Side-chain replacements in a nanobody against Sphingomonas Hsp15

The target is the ribosome-associated heat shock protein Hsp15 from Sphingomonas: MAEATMRLDRFLWFARLAKTRTVAQELAATGRLRCDGRLVEKAAAAIRVGNVLTFAAHGRVRTVRVDALPPRRGPAPEARACYTDLTVGTEAPQVANVSQQDPID

The starting nanobody, numbered sequentially along its chain, is: QVQLVETGGGLVQAGGSLRLSCAASGNISSIFLMGWFRQAPGKQRELVAAITSRGVTIYADSVKGRFTISRDNTKGSVYLQMNSLKPEDTAVYYCAALAFVGPRRAEWYWGRGTQVTVSS

All structures and binding effects described here are computed predictions, and none has been measured.

1. The first mutant combines L33P in CDR1 with R105Y in CDR3, and it ranks far worse than the starting design, our initial template. In the template, L33 rests against target L86, while R105 only grazes target V61. The mutant has no reliable modelled pose. Proline could remove a hydrophobic contact and strain the backbone, but its effect cannot be separated from that of the tyrosine.

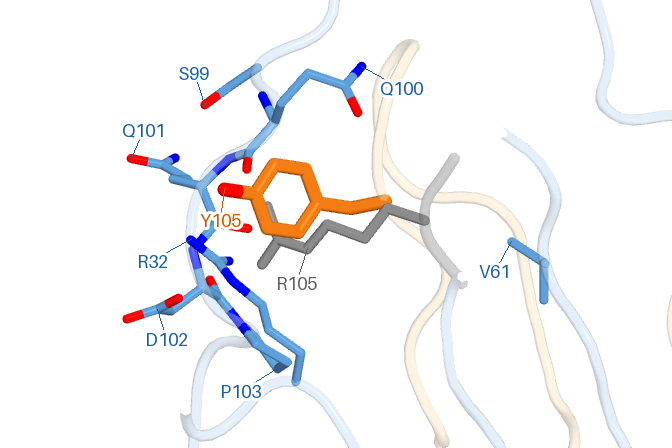
R105Y laid onto the template's pose near target V61 and S99 to P103, with the old side chain gray, the new one orange and target residues blue. Throughout, dashed lines are the polar contacts of just the one model drawn; the text counts only contacts that most of the models share.

2. With R104Y and A106L, both in CDR3, the predicted effect is strongly negative. The binder's R104 originally lies against target G59, and its A106 against target V61. The mutant cannot be placed with confidence, so its contacts are unknown. One possibility is that a rigid ring or a larger aliphatic group crowds this close approach.

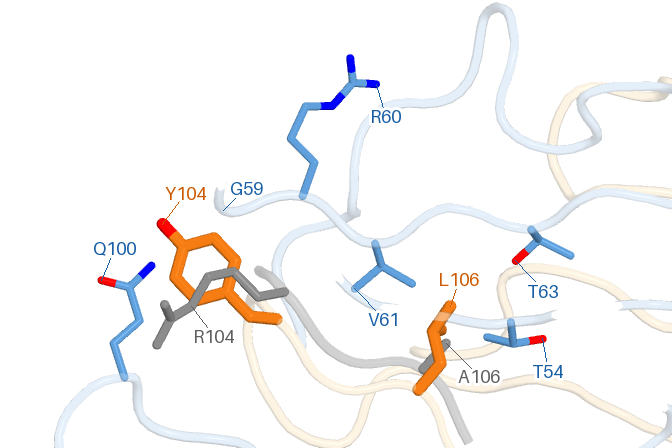
R104Y and A106L beside target T54, G59, R60, V61 and T63.

3. The CDR3 pair R105K and E107V is far inferior by the score. Both original residues are peripheral, with binder R105 brushing target V61 and binder E107 brushing target R34, yet no dependable pose emerges. Losing a negative charge near an arginine may matter, but such faint contacts do not explain so large a drop.

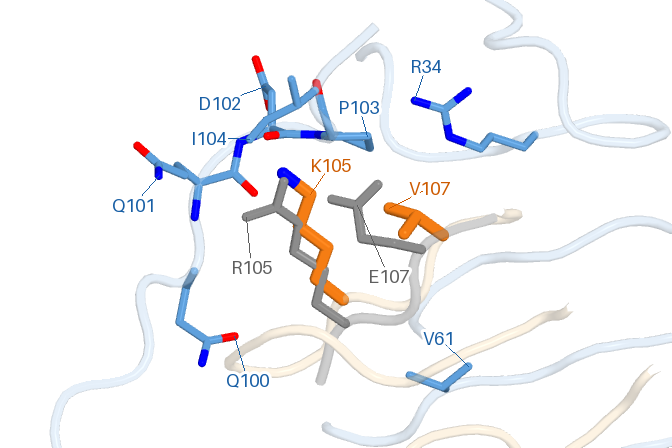
R105K and E107V superimposed on the template's pose, near target R34, V61 and Q100 to I104.

4. Next come I58F in CDR2 and F100V in CDR3, and the modelled interface deteriorates sharply. The template's I58 meets target R65 and L86, while its F100 sits between target V61 and the loop formed by T90, E91, A92 and P93. The mutant's placement is uncertain. Valine is probably too short to span that space, although the added bulk at binder position 58 could also contribute.

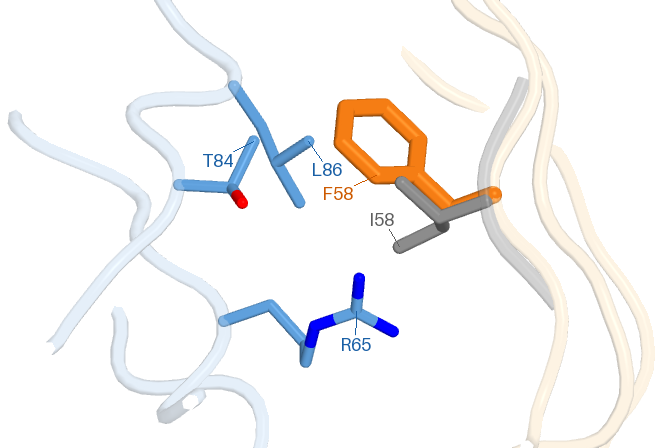
I58F overlaid on the template's pose, with target R65, T84 and L86.

5. A mutant carrying F32L in CDR1 and S53K in CDR2 ranks much worse. Beforehand, binder F32 contacts target T87 and T90, and binder S53 just reaches the same T90. Afterwards there is no trustworthy pose. Leucine may cover the threonines less well than a flat ring does, or the long, charged lysine may be awkward beside this loop.

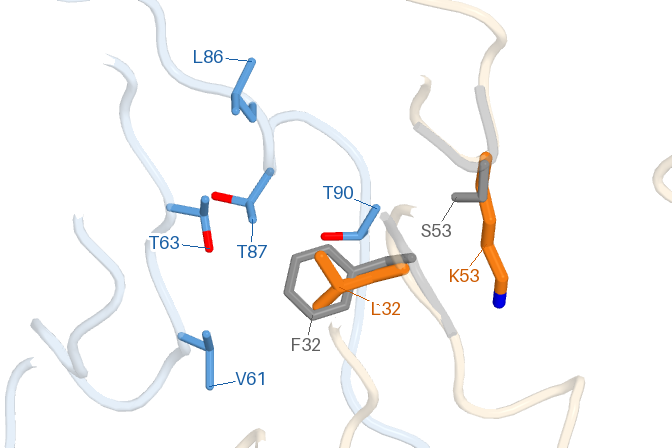
F32L and S53K with target L86, T87 and T90 among the surrounding residues.

6. For R54V in CDR2 together with R104V in CDR3, the predicted effect is positive. Each valine keeps its arginine's partner, so binder V54 lies on target G89 and binder V104 on target G59. Glycine offers only backbone to lean on, and a compact side chain may cover it at less cost in flexibility and desolvation than arginine. The unchanged contacts neither confirm this nor show which replacement matters more. Both are carried into the new template.

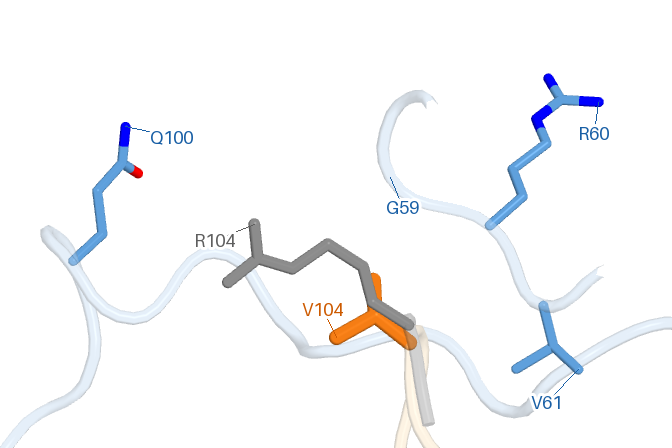
R104V next to target G59, R60, V61 and Q100.

7. Adding S53G in CDR2 and L98F in CDR3 makes the modelled interface deteriorate severely. In the template, L98 packs against the target's strand residues T54 and T63, whereas binder S53 hardly meets target T90. The prediction gives no secure arrangement for the mutant. Phenylalanine might overfill the space over the strands, and glycine might loosen CDR2.

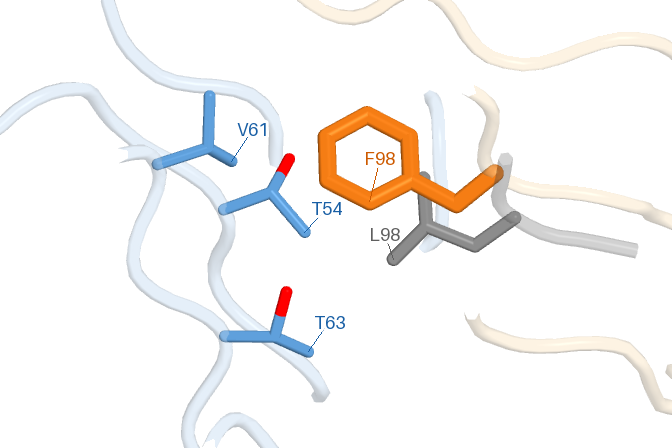
L98F facing target T54, V61 and T63.

8. The combination of T52V and F100R is greatly inferior to the template by the score. Binder T52, in CDR2, normally touches target L86, and the binder's F100 ring bridges target V61 and the T90 to P93 loop. No convincing pose remains. Valine preserves threonine's shape but lacks its hydroxyl, while arginine brings charge into a largely nonpolar site. The latter looks more disruptive, even with target E91 nearby, but is not tested alone.

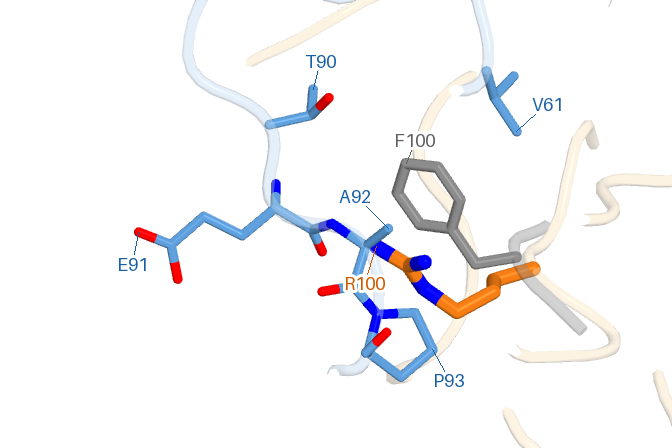
F100R placed on the template's pose among target V61 and T90 to P93.

9. G102Y and A106L, both in CDR3, have a large negative predicted effect. The template's G102 skims target A92 and P93, and its A106 sits on target V61. New contacts cannot be assigned reliably. Since A106L also appears in mutant 2, limited room at position 106 is a reasonable guess, though replacing a loop glycine could itself distort CDR3.

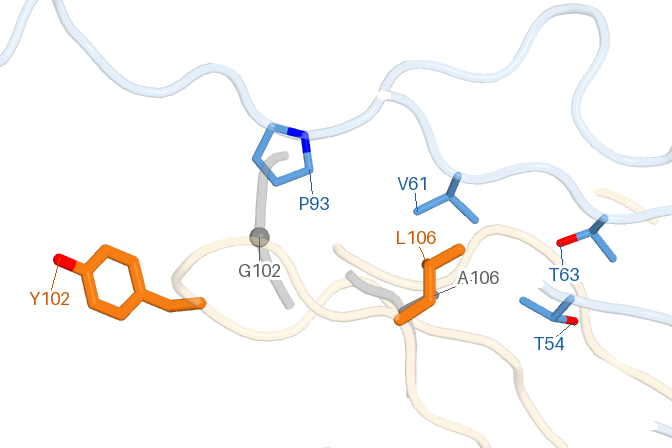
A106L and G102Y mapped onto the template's pose, with target T54, V61, T63 and P93.

10. Pairing F100R with V104R gives a mutant that ranks far worse. Its pose is unresolved, so neither the binder's F100 contacts around target V61 and P93 nor its V104 contact with target G59 can be followed. Arginine at 104 is compatible with a defined pose in the starting design, which makes F100R the likelier cause.

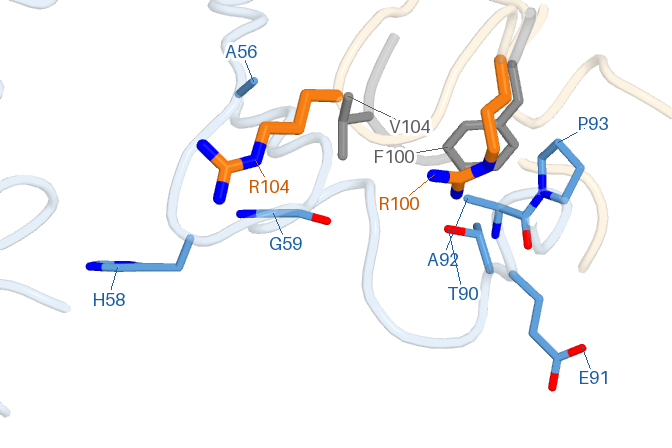
F100R and V104R set onto the template's pose, near target A56, H58, G59 and T90 to P93.

11. With the CDR2 replacements V56L and I58V, the modelled interface improves. Binder V56 has no consistent partner, but the longer L56 reaches target L86. Binder V58 keeps the isoleucine's contacts with target R65 and L86 and adds target T84. Lengthening one aliphatic side chain while trimming its neighbour seems to fit CDR2 more closely around the target's leucine. The credit belongs to the pair, and both join the template.

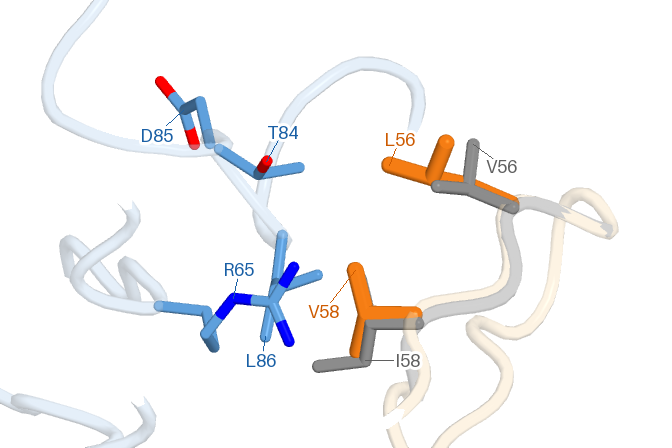
I58V and V56L alongside target R65, T84, D85 and L86.

12. T52E plus L56I in CDR2 is much inferior by the score. The template's T52 and L56 both contact target L86, and the mutant has no well-defined placement. Burying a carboxylate against leucine is generally costly, so glutamate is a plausible culprit. Isoleucine also branches closer to the backbone and may not reproduce the reach of binder L56.

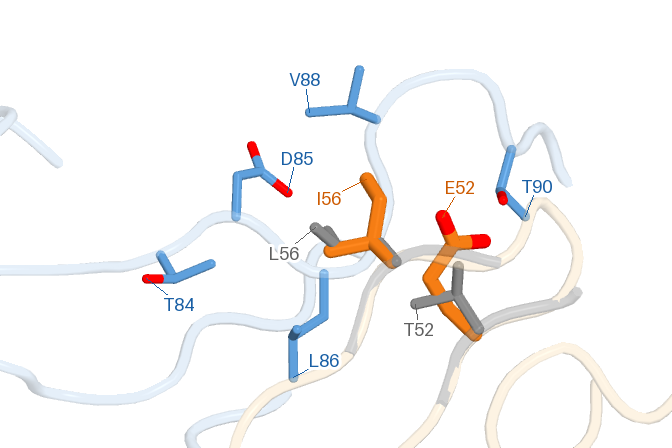
L56I and T52E near target T84, D85, L86, V88 and T90.

13. The predicted effect of T52M with F100L is heavily negative. Binder M52 retains target L86 and gains V88, but binder L100 holds only target V61, giving up T90 through P93. Elsewhere, the binder's V54, L56 and V58 lose target G89, L86 and T84, respectively. This suggests that leucine cannot support the target loop as the ring does, although methionine may also displace its CDR2 neighbours.

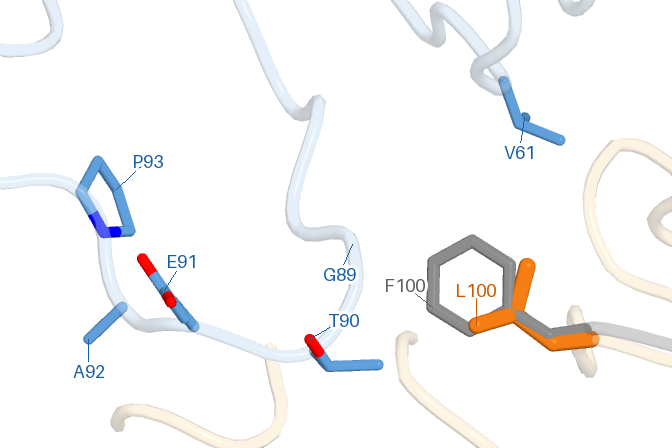
F100L with target V61 and the stretch from G89 to P93.

14. When F32N in CDR1 accompanies W108G in CDR3, the design ranks far worse. In the current template, F32 leans on target T90 and W108 covers target G37 and V52. The mutant yields no credible pose. Each replacement removes a broad aromatic surface, so lost packing is a likely explanation, with the share of each unknown.

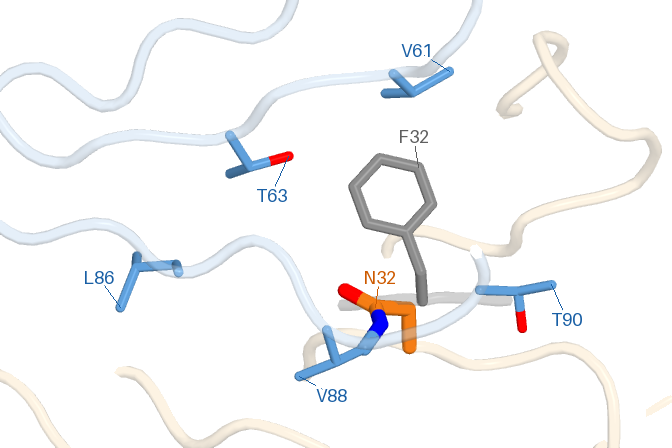
F32N amid target V61, T63, L86, V88 and T90.

15. V58M and F100V together cause the modelled interface to deteriorate greatly. The template's V58 fits against target R65, T84 and L86, and its F100 against target V61 and T90 to P93. As in mutant 4, the new pose is too uncertain to read. F100V is the common factor, but both mutants also alter position 58, so neither isolates it.

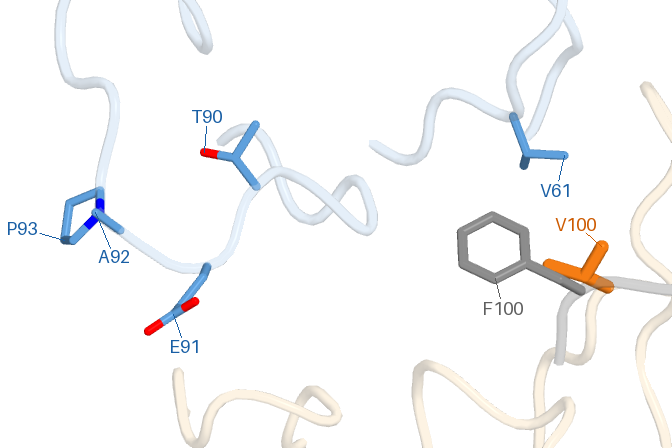
F100V shown against target V61, T90, E91, A92 and P93.

16. Combining L56F with F100L is far inferior by the score. Binder F56 keeps target L86 and adds T84, but the pose shifts and binder L100 is left with only a glancing touch on target V61. The hydrogen bond from framework R45 to the backbone of target D36 disappears, as does packing of binder V58 on target T84 and binder P103 on target V95. Leucine at 100 loses the target loop here as in mutant 13, which points to a need for the larger ring.

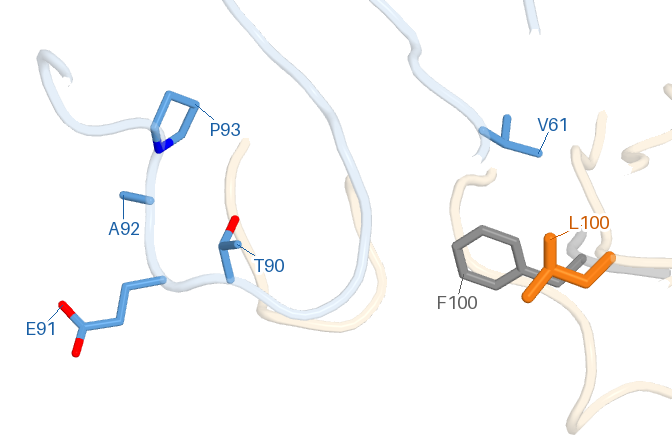
F100L in the vicinity of target V61 and T90 to P93.

17. For L56F with F100H, the predicted effect is again strongly negative. The template's L56 contacts target L86, and its F100 contacts target V61 and T90 to P93, but the mutant cannot be positioned reliably. Histidine is smaller and more polar than phenylalanine, so aromaticity alone may be insufficient. L56F occurs only alongside F100 replacements, leaving its own effect open.

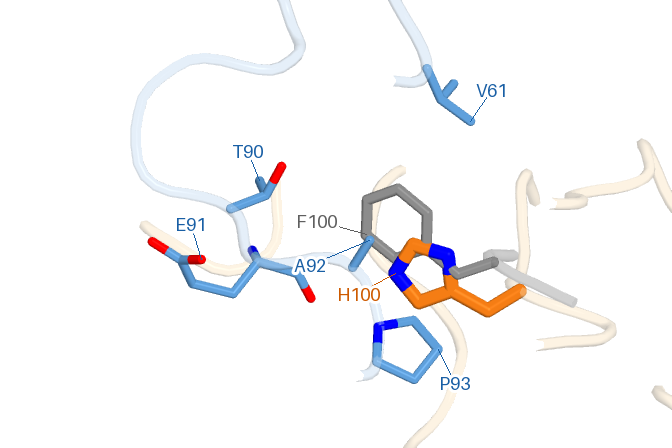
F100H laid over the template's pose, with target V61 and T90 to P93.

18. The CDR2 mutant with S53L and V54L ranks worse. Binder L54 still lies on target G89, while binder L53 loses the serine's faint contact with target T90. The binder's F32 gains target T87, but its L56, F100 and P103 lose target L86, P93 and V95, respectively. The added bulk may nudge the target loop away from its other partners. The template stays as it is.

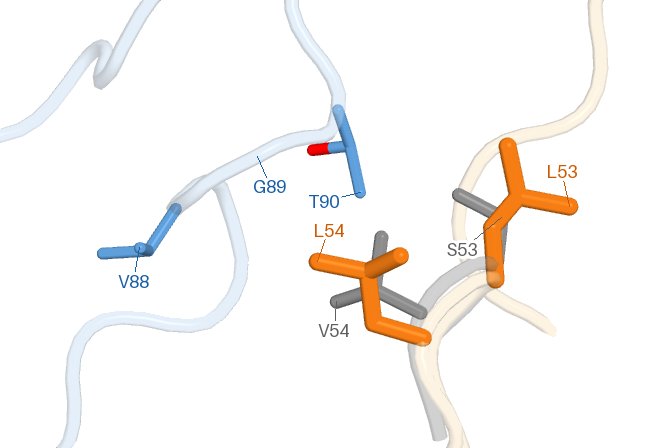
V54L and S53L beside target V88, G89 and T90.

The best design overall is mutant 11, which carries R54V, V56L, I58V and R104V. It ranks far better than the starting nanobody, and its interface is predicted with confidence.

Its sequence is: QVQLVETGGGLVQAGGSLRLSCAASGNISSIFLMGWFRQAPGKQRELVAAITSVGLTVYADSVKGRFTISRDNTKGSVYLQMNSLKPEDTAVYYCAALAFVGPVRAEWYWGRGTQVTVSS

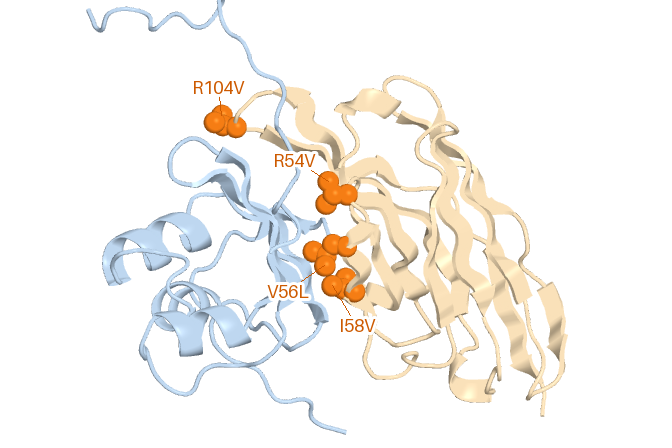
The whole final complex, with the target pale blue, the binder pale orange and the side chains that differ from the start as orange spheres.

Against this target, the predictions favor a mostly nonpolar surface with closely matched side-chain sizes. The clearest preference is for phenylalanine at binder position 100, spanning target V61 and the T90 to P93 loop. Every mutant with valine, leucine, histidine or arginine there ranks far worse, although each carries a second replacement. Around target L86, the favored binder residues are L33, T52, L56 and V58, with the last also reaching target R65 and T84. Where binder positions 54 and 104 meet target G89 and G59, a pair of valines is preferred to a pair of arginines.

The best model also keeps the binder's aromatic F32 on target T90 and W108 on target G37 and V52, its aliphatic L98 on target T54 and T63, and its small A106 on target V61. Hydrogen bonds run from binder Q44 to target R48, from binder R45 to the backbone of target D36, and from the backbone of binder Y59 to target R65. Those binder positions are never varied, so their importance is untested.

With the caution that all replacements come in pairs, the predictions argue against shrinking the interface aromatics, putting charge or proline next to target L86, and adding bulk at binder positions 98 and 106. They favor extending hydrophobic contact around target L86 while keeping the binder's F100 seated against the target loop.